Engineer: The target is a VRR-NUC domain containing protein from an uncultured Caudovirales phage, possibly just one domain of it: MNVKTFKKTYKKSVPKPKNAPESEANQQEIVIKYLRLAYPHALYCASAGGMRTSYLQAIKMKRTGYVKGFPDLFIYEPNQDYHGLAIEMKKEKKGVASPEQKSWQEQLRNRGYASYICKGSEEAIKVIDEYFNS

The starting design is a 66-residue minibinder: NRKELLKRFLKLDNNYELDFAVEIFSDFGVDLSPDEDAVFEAVQKMSDEDLEEFIEEFEEIVEEYQ

How does it sit?

Analyst: Binder helices 1 and 3 meet the target helix bearing K33, Y34, R36 and L37. The binder's Y16, F20, I61 and Y65 lie along a target loop running through Y10, V14, P15 and P17. Every structure and outcome here is computed rather than measured.

Engineer: Is F20I, in binder helix 2, likely to harm binding?

Analyst: Yes, likely harmful. The phenylalanine rests against target Y10, V14 and P15, while isoleucine reaches only P15. A shorter, branched side chain apparently cannot span that stretch of loop.

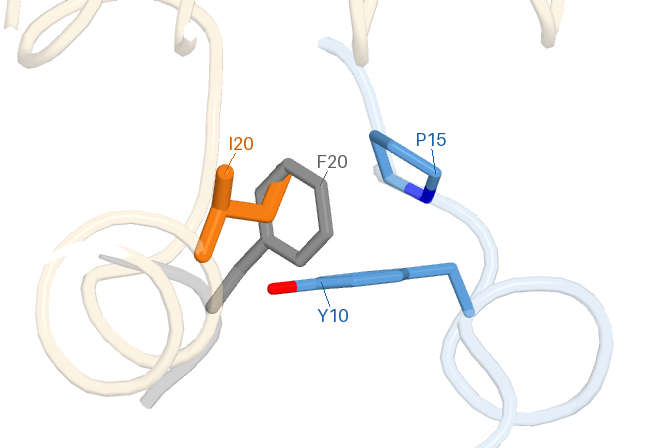
F20I beside target Y10 and P15, with the old side chain gray, the new one orange and target residues blue. These views use one predicted model apiece and draw its polar contacts as dashes; only those that persist from model to model count as bonds in the text.

Engineer: Before I order F40W, in helix 3, does it hurt binding?

Analyst: Yes, predicted binding suffers. F40 lies against target K33, R36 and L37, and tryptophan lets go of R36. Despite gains elsewhere, binder F9 and L10 lose target L37, and binder E36 loses its salt bridge to R36. The larger ring may crowd its neighbours.

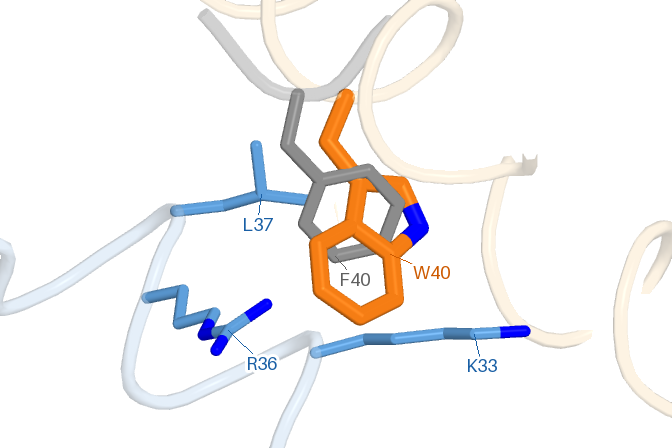
F40W with target K33, R36 and L37.

Engineer: Where does F40A stand relative to the current lead?

Analyst: Behind it in the predictions. Alanine only grazes target L37, and the bridge from binder E36 to target R36 goes again. With both larger and smaller side chains doing worse, this site seems sized for phenylalanine.

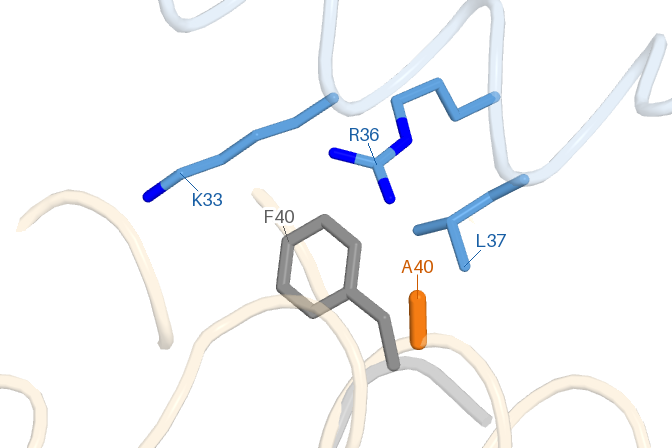
F40A with target K33, R36 and L37.

Engineer: Is E64W, in helix 4, expected to keep, gain or lose binding?

Analyst: Likely to lose binding. The glutamate has no lasting target contact, tryptophan merely brushes target K7, and binder Y16 comes off target P15. The ring probably finds little to bury itself against.

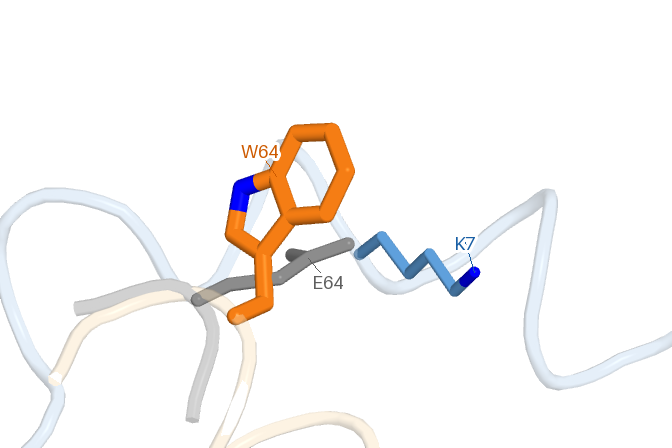
E64W with target K7.

Engineer: Does E23Q, in helix 2, bind less well than the current lead?

Analyst: No, about as well, by prediction. Glutamine stays against target Y10 but drops the hydrogen bond to it. Binder K7 and Y65 gain contacts while Y16 loses one, so the shifts may cancel.

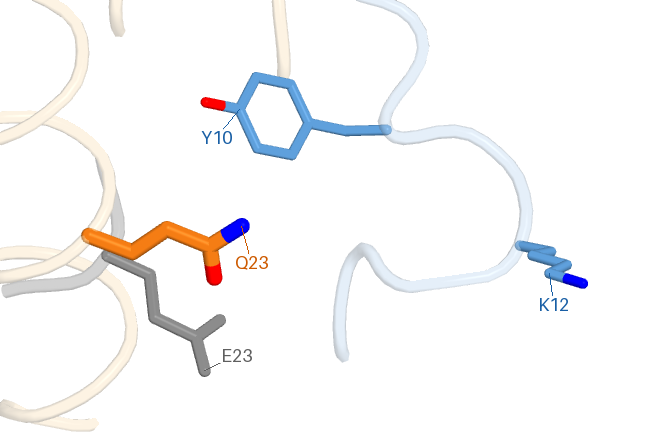
E23Q with target Y10 and K12.

Engineer: Are F20E and D37Q together likely to be harmful?

Analyst: Yes, this candidate is predicted to be far worse. E20 touches target P15 and K16 and makes a backbone hydrogen bond with S13, but gives up the ring's packing on Y10 and V14. In helix 3, Q37 hardly reaches target R36, which loses its salt bridges from binder D37 and E36. Either the lost nonpolar cover or the lost charge pairing could be responsible.

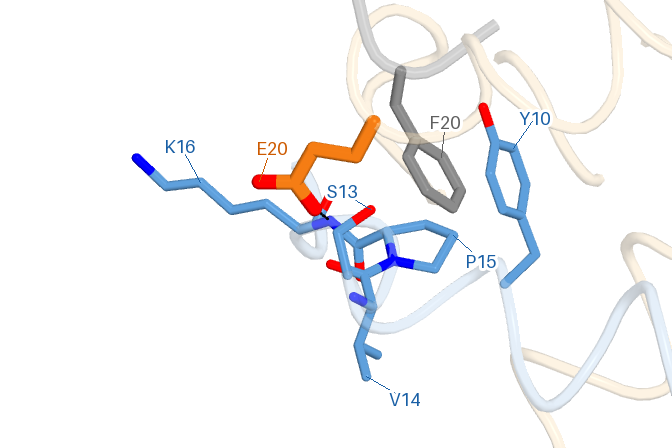
F20E with target Y10, S13, V14, P15 and K16.

Engineer: Would K3N with D13Y, both in helix 1, hurt binding?

Analyst: No, the pair is predicted to help, and it becomes the current lead. Binder K3 hydrogen-bonds to target Y39 and N133, whereas the compact amide of N3 bonds to Y34 and Y39 and packs against Y34. Y13 trades a salt bridge with target K33 for a light touch, and binder N14 now hydrogen-bonds to that lysine. The credit cannot be split between the changes.

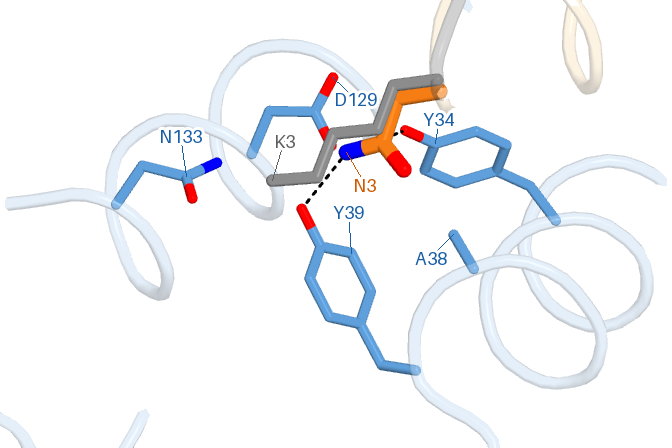
K3N with target Y34, A38, Y39, D129 and N133.

Engineer: Where does D19E, in helix 2, stand against this new lead?

Analyst: Level with it, as modelled. Neither acid holds on to the target. Binder E60 loses its salt bridge to target K7, at no evident cost.

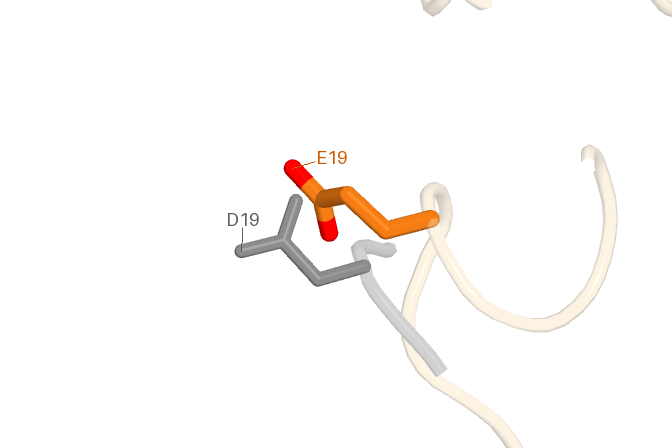
D19E, with no target residue close enough to be drawn.

Engineer: Should E17P, in the loop after helix 1, keep, gain or lose binding?

Analyst: Likely to keep it. The glutamate lies against target K18, and proline against P15 instead. Binder F20 and I24 pick up target F6, and D19 pairs with K12, while binder D27 and E60 lose contacts. It looks like an even exchange.

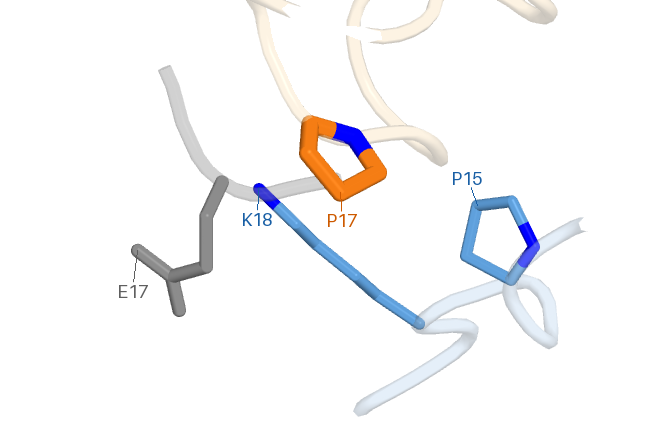
E17P with target P15 and K18.

Engineer: Does D27E, in helix 2, bind less well?

Analyst: No, it is expected to do about as well. Both acids sit against target F6 and Y10, so the extra length brings no new partner.

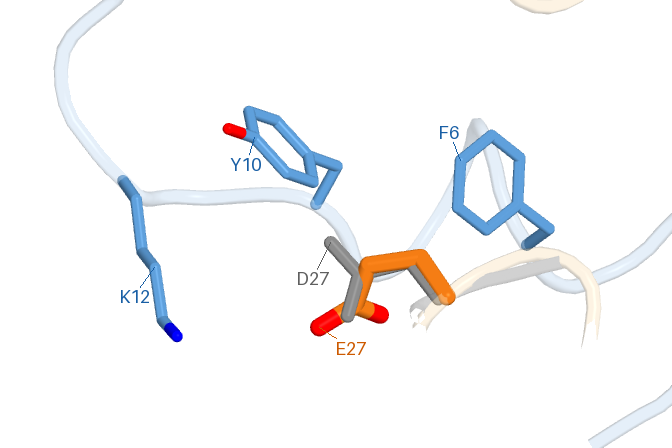
D27E with target F6, Y10 and K12.

Engineer: Is E23Q combined with E36Q, in helix 3, likely to be harmful?

Analyst: No, likely neutral. E23 has no steady contact in this comparison, while Q23 packs on target Y10 and makes a backbone hydrogen bond with it. Q36 gives up the salt bridges to target K33 and R36, only resting against K33. Those bridges may be dispensable, or offset by the gains around Y10.

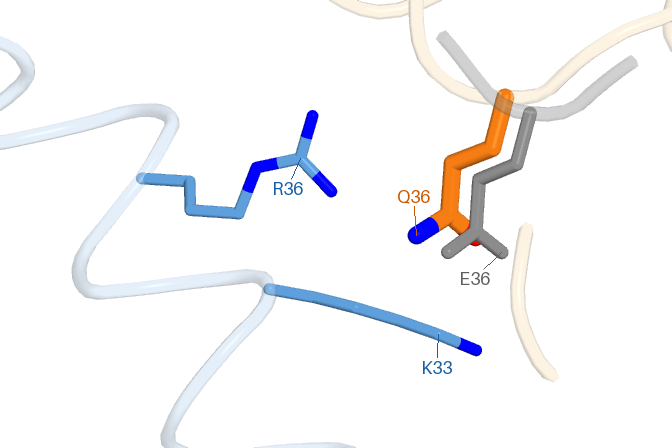
E36Q with target K33 and R36.

Engineer: Before I order F20Y with E57Q, in helix 4, do they hurt binding?

Analyst: No, the prediction is essentially neutral. Tyrosine keeps target P15 but loses V14, and position 57 moves from target V3 and F6 to T5. An aromatic ring with an added hydroxyl seems tolerable at position 20, at least in this pairing.

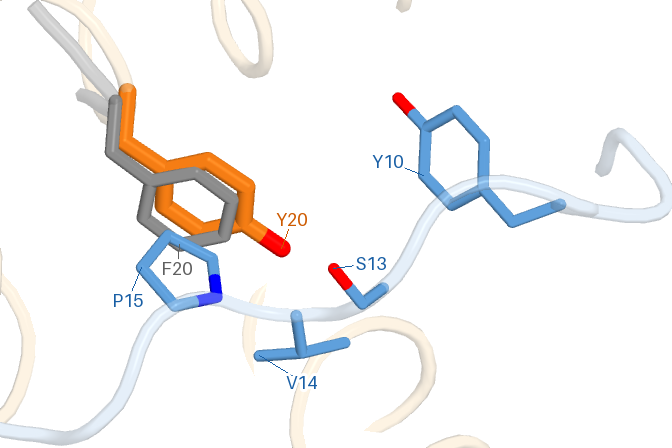
F20Y with target Y10, S13, V14 and P15.

Engineer: Where does E23Q alone stand on the current lead?

Analyst: Level in the predictions. Glutamine again gains packing and a backbone hydrogen bond with target Y10, while binder E60 stops packing on target K7. The charge at position 23 appears to matter little.

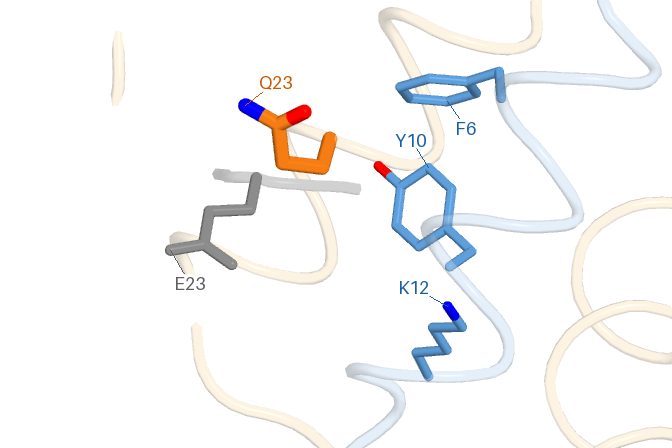
E23Q with target F6, Y10 and K12.

Engineer: Is E57R expected to keep, gain or lose binding?

Analyst: Likely to gain binding, and it is carried forward. The glutamate lies against target V3 and F6, whereas arginine only skims T9 and Y10. Salt bridges from binder E36 to target K33 and from binder E60 to target K7 also disappear. These contacts do not explain the gain.

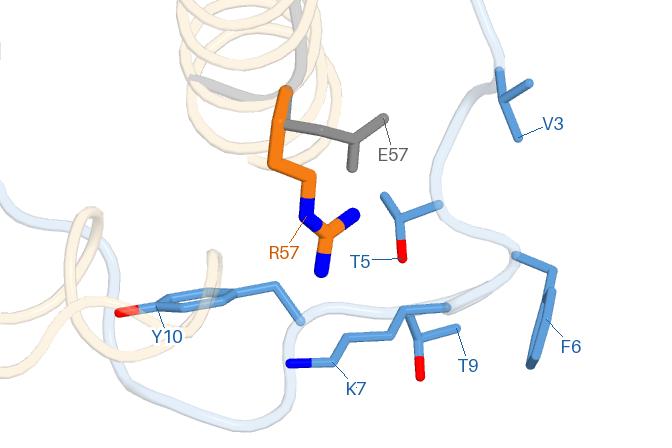
E57R with target V3, T5, F6, K7, T9 and Y10.

Engineer: Does D19E on this lead bind less well?

Analyst: No, about as well, in the model. Position 19 still has no steady partner. Binder E60 regains its bridge to target K7, and binder Y65 slips off target Y10.

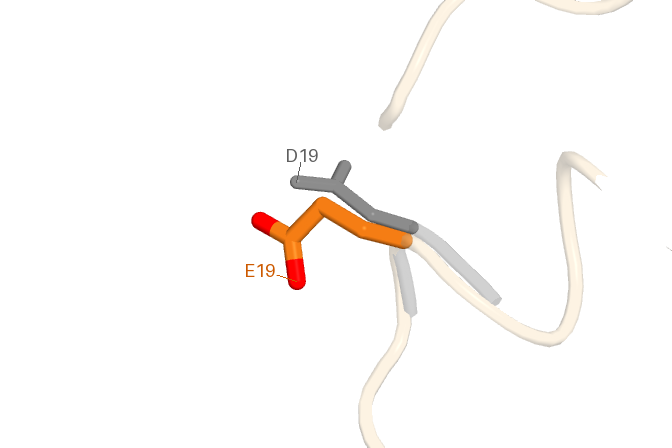
D19E, with no target residue near enough to show.

Engineer: Is Q44L, in helix 3, likely to be harmful?

Analyst: No, likely beneficial, and it becomes the current lead. Glutamine hydrogen-bonds to the backbone of target R36, while leucine nestles against L37 and P40. Binder E36 recovers its bridge to target K33, though binder N3 and K7 shed some packing. Covering that nonpolar patch is plausibly worth more than the hydrogen bond.

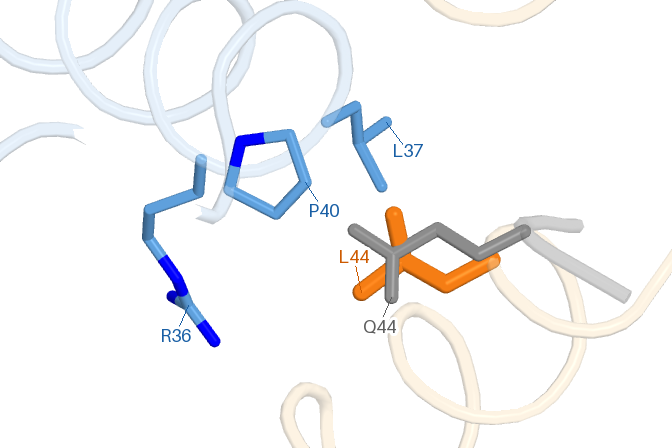
Q44L with target R36, L37 and P40.

Engineer: Would Y13L with F20Y hurt binding?

Analyst: Yes, predicted binding suffers. Position 13 stops packing on target K33 and makes a backbone hydrogen bond with K18. Y20 keeps target P15, touches S13 and bonds to the V14 backbone, but no longer packs on Y10 or V14. Binder E23 and D27 also lose hydrogen bonds to that loop. F20Y is tolerated alongside E57Q, which casts suspicion on Y13L, but neither change is isolated.

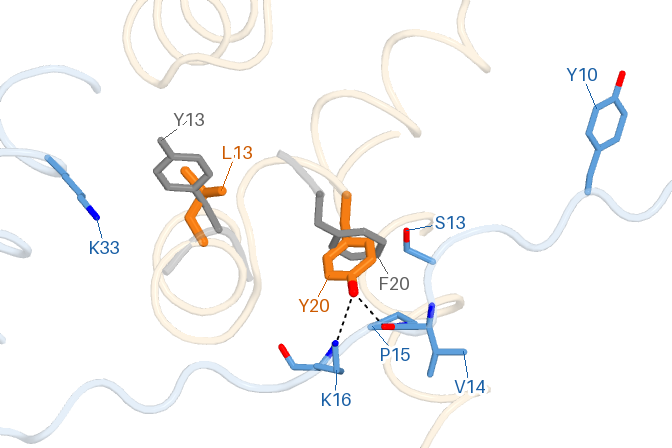
F20Y and Y13L with target Y10, S13, V14, P15, K16 and K33.

Engineer: Which design comes out best overall?

Analyst: The one carrying K3N, D13Y, Q44L and E57R. It is predicted to bind far better than the start, and its interface is modelled with confidence: NRNELLKRFLKLYNNYELDFAVEIFSDFGVDLSPDEDAVFEAVLKMSDEDLEEFIERFEEIVEEYQ

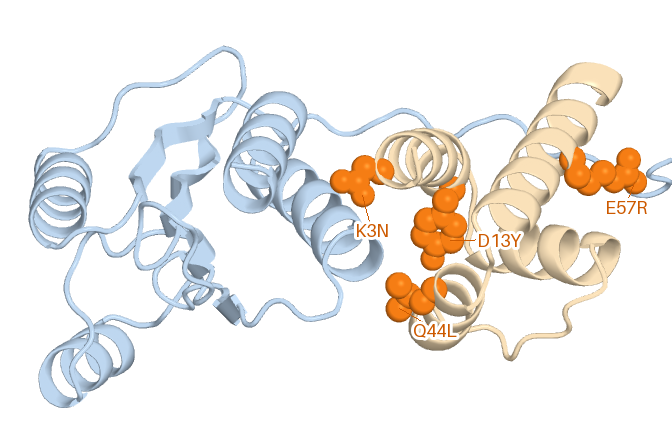
The final complex, with the target pale blue, the binder pale orange and side chains that differ from the start as orange spheres.

Engineer: So what does this target want from a binder?

Analyst: The predictions favor nonpolar cover around target L37, supplied by binder L6, F9, L10, F40, V43 and L44. Phenylalanine suits position 40, and leucine beats glutamine at 44, where it also reaches target P40. Along the target loop, they favor an aromatic ring at 20, with phenylalanine spanning Y10, V14 and P15, flanked by binder Y16, I24, I61 and Y65.

Polar contacts surround these patches. Binder N3 bonds to target Y34 and Y39, and binder Y13 rests on target K33, though those changes are supported only as a pair. Binder K7 pairs with target D129, and binder E36 and D37 with target R36. Arginine is favored at 57, and in the final model it packs on target K8 and bonds to its backbone.

The swaps tried at binder positions 17, 19, 23 and 27 make little predicted difference. The predictions argue against isoleucine at 20, alanine or tryptophan at 40, tryptophan at 64, and the pairings of F20E with D37Q and Y13L with F20Y.